Target, a PRC-barrel domain-containing protein from a Bacillota bacterium: MCLNKELKDKSEKPVALIRSKDLKDIKVINKDLIEIGEIEDIIVDYNHGVLAYAVVSIENILNEKLHIIPWQCFEFNPIENAFELKVEKDKLKKAPSFNKGEWPDFQDLKWQTDIHTYYAITPYWRVQGEHVG

Starting binder, a 90-residue miniprotein: SYREDLRLVRVILKRYREGGEEKYALVIVKRKGVDISEEDFEEVAERVMAHLVGSEIFEDADAIRVIRPSGEVREYSKEEAREIARRVRQ

Predicted structure:
Amino acid sequence: MCLNKELKDKSEKPVALIRSKDLKDIKVINKDLIEIGEIEDIIVDYNHGVLAYAVVSIENILNEKLHIIPWQCFEFNPIENAFELKVEKDKLKKAPSFNKGEWPDFQDLKWQTDIHTYYAITPYWRVQGEHVG
Amino acid sequence: SYREDLRLVRVILKRYREGGEEKYALVIVKRKGVDISEEDFEEVAERVMAHLVGSEIFEDADAIRVIRPSGEVREYSKEEAREIARRVRQ
């Protein structure tokens, strides 16, 4: 199950900035702090002004299989300097994956909806009512 | 504690092939830049291994590998890891 980062958590978070190029190769860890992969790319929805997905290499050695995972499934762990993926391993094993160089069509709304359904996340374009400047 | 031990070592899930089958190892290795003796590393690695044996991800793993500061790699079967965990927890 993917942890849903809906706006129900009203706690304010401090400003946290990182250059997009510095997100590449950051480790992805699970709830037990085990490194299970790394960030390969970040997909931005430029109309909504948000990070939509992280592209993750779960099987580092092969680097052949990539997963597109909603950004809401990640939480930064500053102690580990890593992103914690809030998805259970069995769910990730069955997740859609693709080979490097065979990217899905980003303009296809159906697969984007299917991805959010798979991870049990309300699509970000239906949760946020306003653009943030 | 486990979190304190992870300041000294990393735990990495690695996929490999054996006999045409995909398998997974949990790899314990010293963090880059950490200065730790072989003896202290062994103690930390065994405590970390004991924690991993109790984790859900261990059930899906096929082996644990420990990379010593010397570079030597030791592989443990899940049963060997369980034996170490029992000893460490006494």

The site centers on a target strand that carries greasy L33, I34 and I36 alongside acidic E35. Around it lie loops bearing D32, E59 and E80, and a helix bearing K89 and K93. The binder's first strand pairs with this strand through backbone hydrogen bonds, while its helices lean in. All structures and binding effects here are computed, not measured, and may be mistaken. Each mutant is built on and compared with the template, the best design so far.

The first mutant combines K14F, R15S and E22Q. The binder's R15 rests against the target's E59 and forms a salt bridge with it, while K14 and E22 have no lasting contacts. It seems that these edits are unfavorable to binding. The mutant has no reliable placement on the target. Losing the salt bridge is a plausible cause, though the three edits can't be separated.

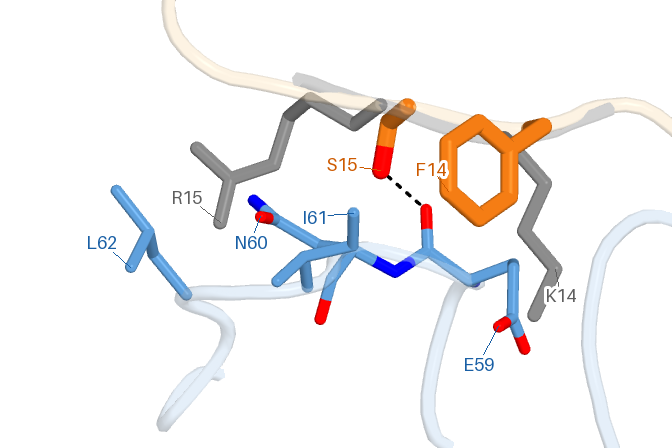
R15S and K14F near the target's E59, N60, I61 and L62, with old side chains in gray, new ones in orange and target residues in blue. In every panel, a dashed line is a polar contact in that particular model; the text follows the consensus of the predictions, so the two can differ.

R10E reverses a charge on the binder's first strand, where the arginine pairs with the target's E35 and sits near its K27. If this edit goes ahead, the template is predicted to remain the better binder. No dependable complex emerges. Glutamate might suit K27, but it probably trades the attraction to E35 for repulsion.

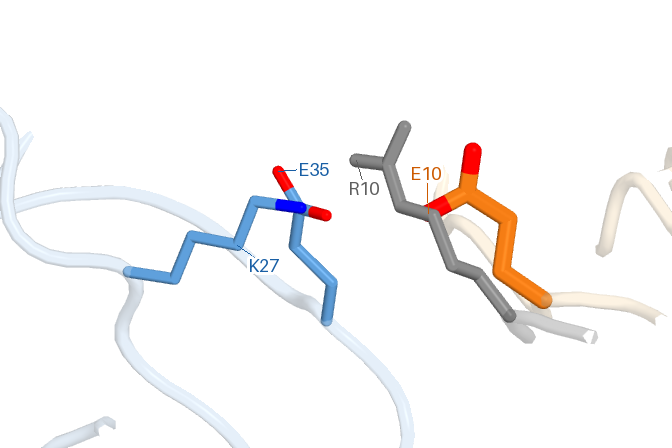
R10E with the target's K27 and E35.

K14L, L26F and D60N come together. On the binder, K14 has no steady partner, L26 lies against the target's I34, and D60 bridges to the target's K89 and K93, close to its D90. This trio is expected to make the binder hold the target less well. Its position becomes uncertain. Crowding at I34 or the loss of charge facing the lysines could each be responsible.

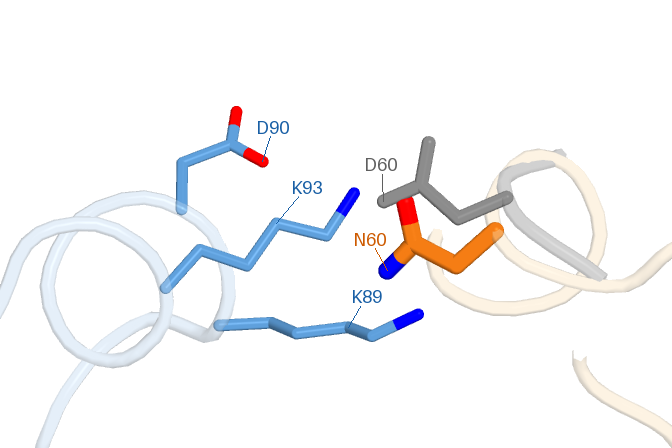
D60N, overlaid on the earlier design's pose, with the target's K89, D90 and K93.

R31P replaces a binder loop arginine that forms a salt bridge with the target's E80. In silico, this mutant's affinity is on par with the template's, and the edit is not kept. Proline makes no stable contact, which suggests the bridge contributes little, as is common for exposed charge pairs.

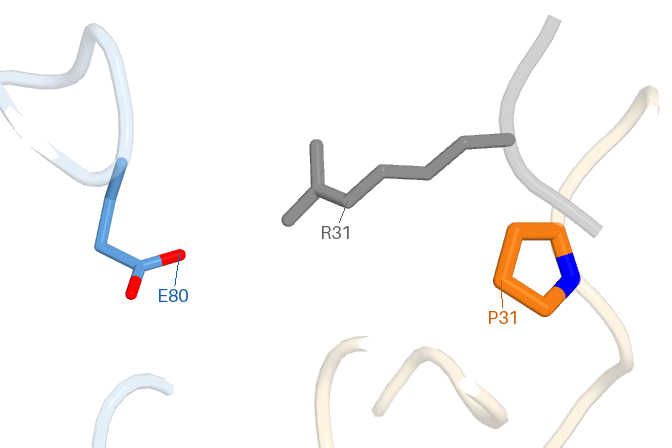
R31P with the target's E80.

L13I alters a binder residue whose backbone hydrogen-bonds to the target's E35 and whose side chain meets I36. From what the model says, it likely diminishes binding. The mutant finds no convincing fit. Isoleucine is as greasy as leucine but branches nearer the backbone, a shape that may sit poorly where the strands pair.

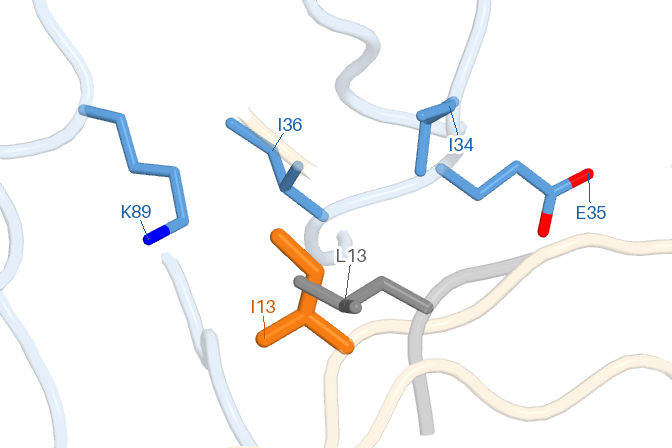
L13I with the target's I34, E35, I36 and K89.

E22V, K30P and K32P change two positions in the binder's second strand and one in the loop beyond, none in steady contact with the target. With these in place, the binder appears in the model to outbind the template, so all three carry forward. The new residues make no lasting contacts either, leaving the gain unexplained by the interface. Prolines might stiffen the loop region, but no single edit can be credited.

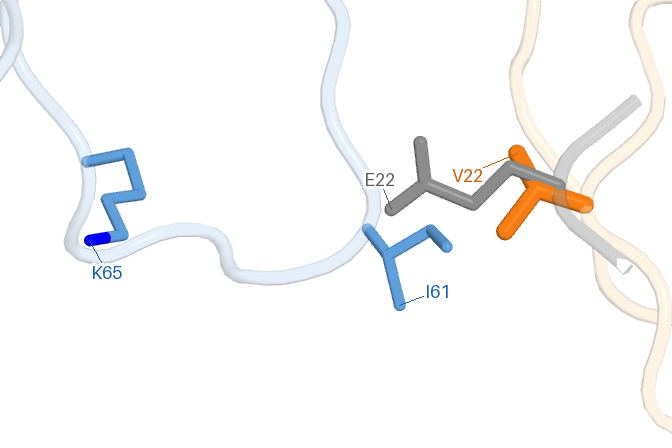
E22V with the target's I61 and K65.

V11K puts a charge on the binder's first strand, where valine nestles against the target's I34 and shares a backbone hydrogen bond with E35. The edit seems unfavorable to predicted binding. The mutant can't be placed with confidence, perhaps because a long, charged side chain is a poor substitute for a compact, greasy one beside I34.

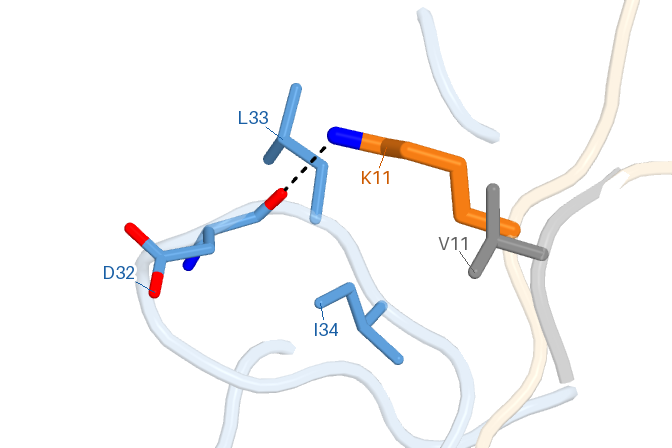
V11K with the target's D32, L33 and I34.

H51Q swaps a histidine in the binder's second helix that only grazes the target's D32. If it goes ahead, the template is expected to be matched, so the template stays. Glutamine has no regular partner, and the binder's K14 picks up a contact with the target's E59. So faint an original contact probably leaves little to lose.

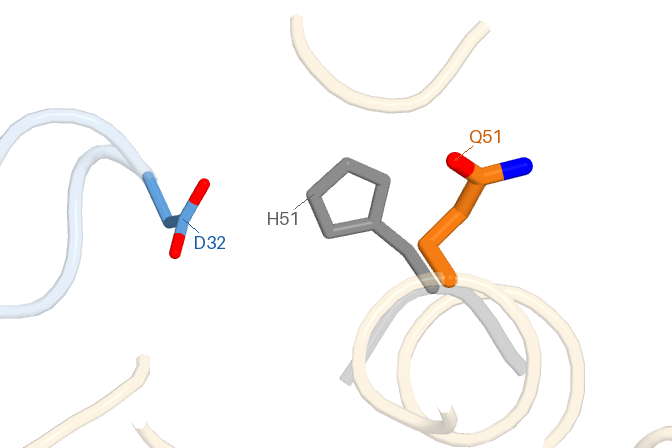
H51Q with the target's D32.

L6A shortens the leucine in the binder's first helix that leans on the target's L33. The prediction is that this makes it bind the target far worse. No trustworthy arrangement is found. Alanine's lone methyl group presumably can't reach far enough to cover L33.

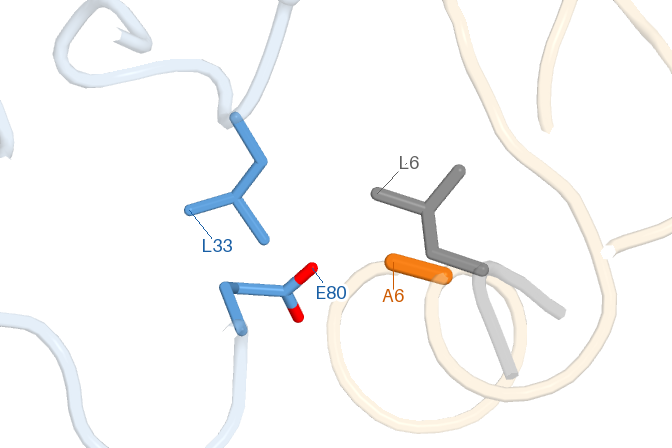
L6A with the target's L33 and E80.

L6M gives that same contact with the target's L33 a longer, unbranched side chain. In silico, affinity improves over the template, and this mutant takes its place. Methionine still lies against L33, while the binder's D60 stops pressing on the target's K89. With no new partner to explain the gain, the flexible side chain may simply mold better to L33.

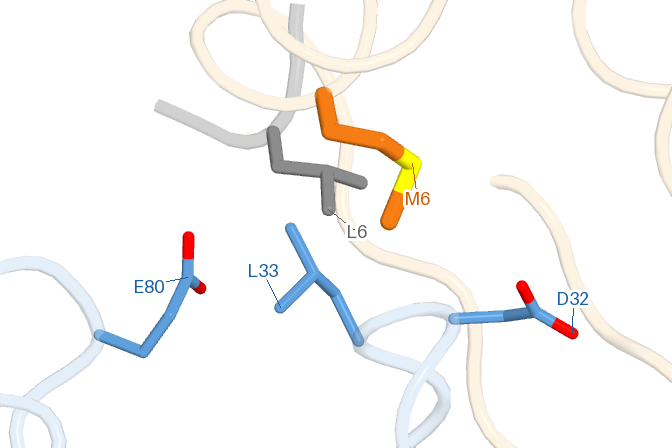
L6M with the target's D32, L33 and E80.

V11Y, V22I and I57H arrive as a set. The binder's V11 and I57 both touch the target's I34, V11 also pairs with E35 through its backbone, and V22 has no steady contact. From what the model says, the set likely diminishes binding by a wide margin. The binding mode becomes unclear. Two bulkier, more polar rings around I34 are the natural suspects, though neither is tested alone.

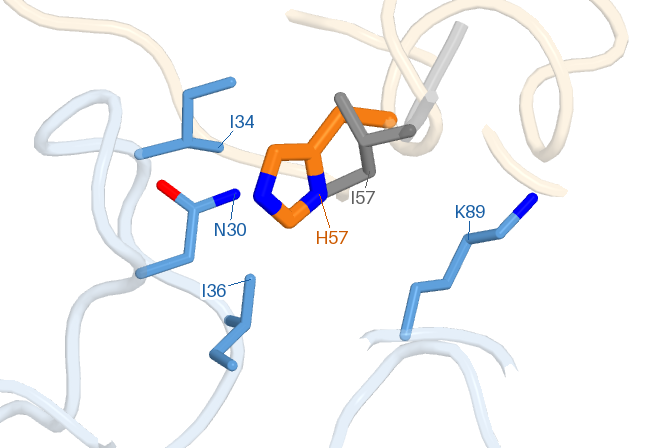
I57H, overlaid on the earlier design's pose, with the target's N30, I34, I36 and K89.

E59G removes a side chain from the binder's third helix that just brushes the target's K89. With it in place, the binder appears to match the template in predicted binding, and the edit is set aside. Glycine also skims K89, while packing against that lysine shifts from the binder's E56 to its D60. These acidic neighbors may be enough to satisfy it.

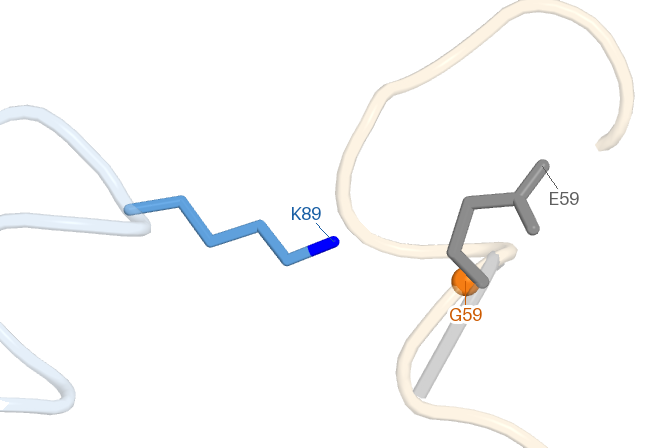
E59G with the target's K89.

R10Y puts an uncharged ring in place of the binder arginine that bridges to the target's E35. In the model, it seems unfavorable to binding. Tyrosine finds no lasting contact. Together with R10E, this suggests that the positive charge facing E35 is what counts here.

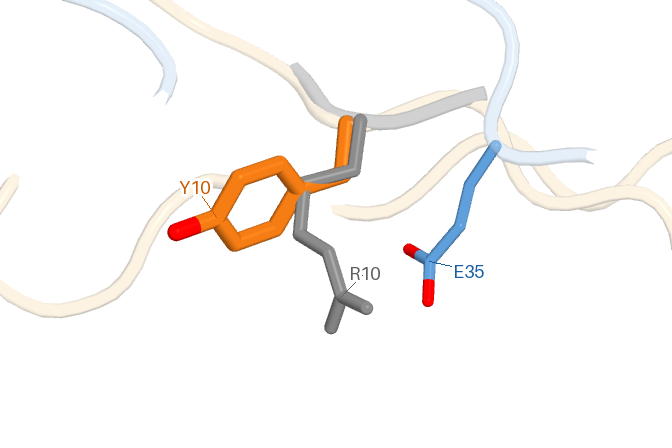
R10Y with the target's E35.

I57L reshapes a residue in the binder's third helix that sits against the target's I34. If it goes ahead, the template is predicted to be outperformed, so this mutant becomes the template. Leucine keeps the I34 contact. It is generally more comfortable in a helix than isoleucine, and its branching may also fit this surface better.

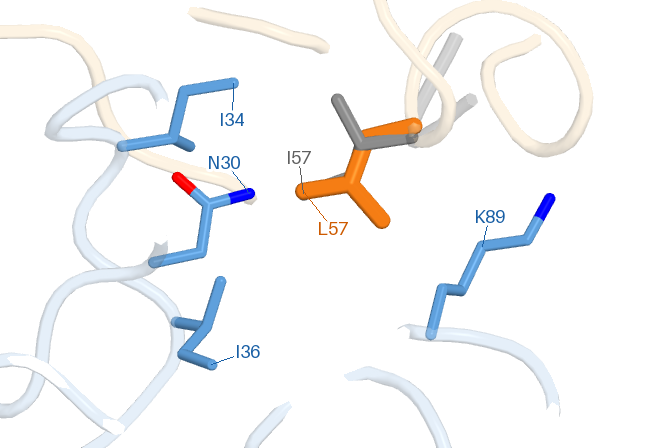
I57L with the target's N30, I34, I36 and K89.

Y24L replaces a tyrosine in the binder's second strand that hydrogen-bonds to the backbone of the target's N60. The edit is computed to make it bind the target better, and is carried forward. Leucine gives up that bond but settles against the target's N60 and I61. The binder's L13 regains contact with I36, and its R15 makes a salt bridge and a backbone hydrogen bond with the target's E59. The smaller side chain may let this loop draw closer.

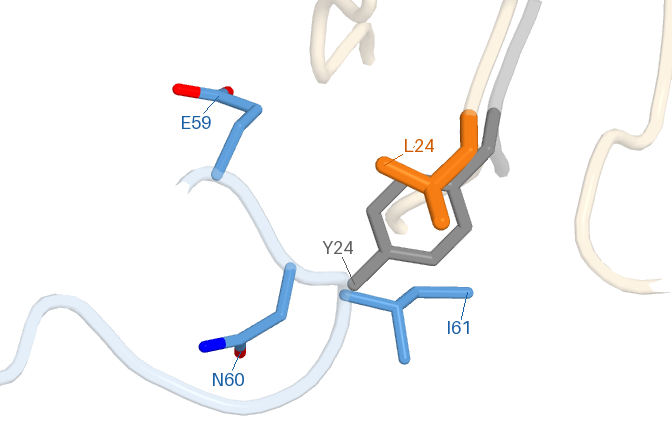
Y24L with the target's E59, N60 and I61.

M6N puts a short, polar side chain where the binder's methionine covers the target's L33. In silico, affinity declines steeply relative to the template. Asparagine still touches L33, but the binder's R15 and V22 lose contacts they had by now made with the target's I61. An amide is probably a poor partner for leucine, and the distant losses hint that the whole binder shifts.

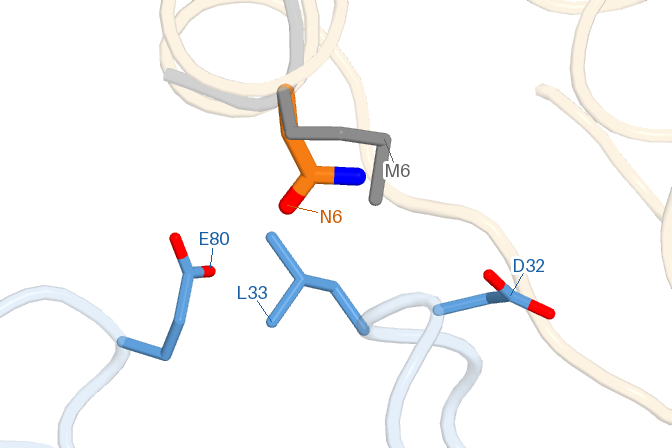
M6N with the target's D32, L33 and E80.

The best design overall carries L6M, E22V, Y24L, K30P, K32P and I57L. It is predicted to bind far better than the starting design, with a confidently modelled interface.

Its sequence: SYREDMRLVRVILKRYREGGEVKLALVIVPRPGVDISEEDFEEVAERVMAHLVGSELFEDADAIRVIRPSGEVREYSKEEAREIARRVRQ

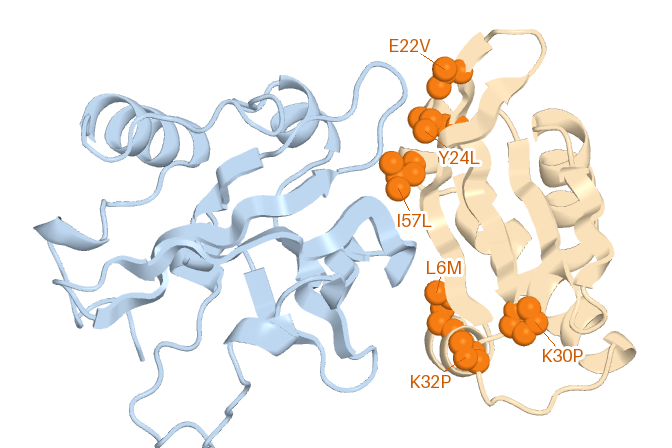
The whole final complex, with the target in pale blue, the binder in pale orange and side chains that differ from the start as orange spheres.

The predictions favor a binder that pairs its backbone with the target's E35 and covers the greasy residues on either side. The target's L33 wants a long hydrophobic side chain at binder position 6, with methionine ahead of leucine. Its I34 is surrounded by the binder's V11, L26, L52 and position 57, where leucine does better than isoleucine. Its I36 is best met by leucine at binder position 13. At the target's N60 and I61, leucine at binder position 24 is favored over tyrosine, with the binder's V22 alongside.

Around this core, the predictions favor arginine at binder position 10, facing the target's E35. The best design also keeps R15 against the target's E59 and E64, and D60 against its K89 and K93, though these were only changed in groups, and the two prolines likewise have no separate test. Binder positions 31, 51 and 59 each tolerated the edit tried. The things to avoid are small or polar residues at binder position 6, lysine at 11, isoleucine at 13, losing the positive charge at 10 and, less certainly, bulky rings around the target's I34.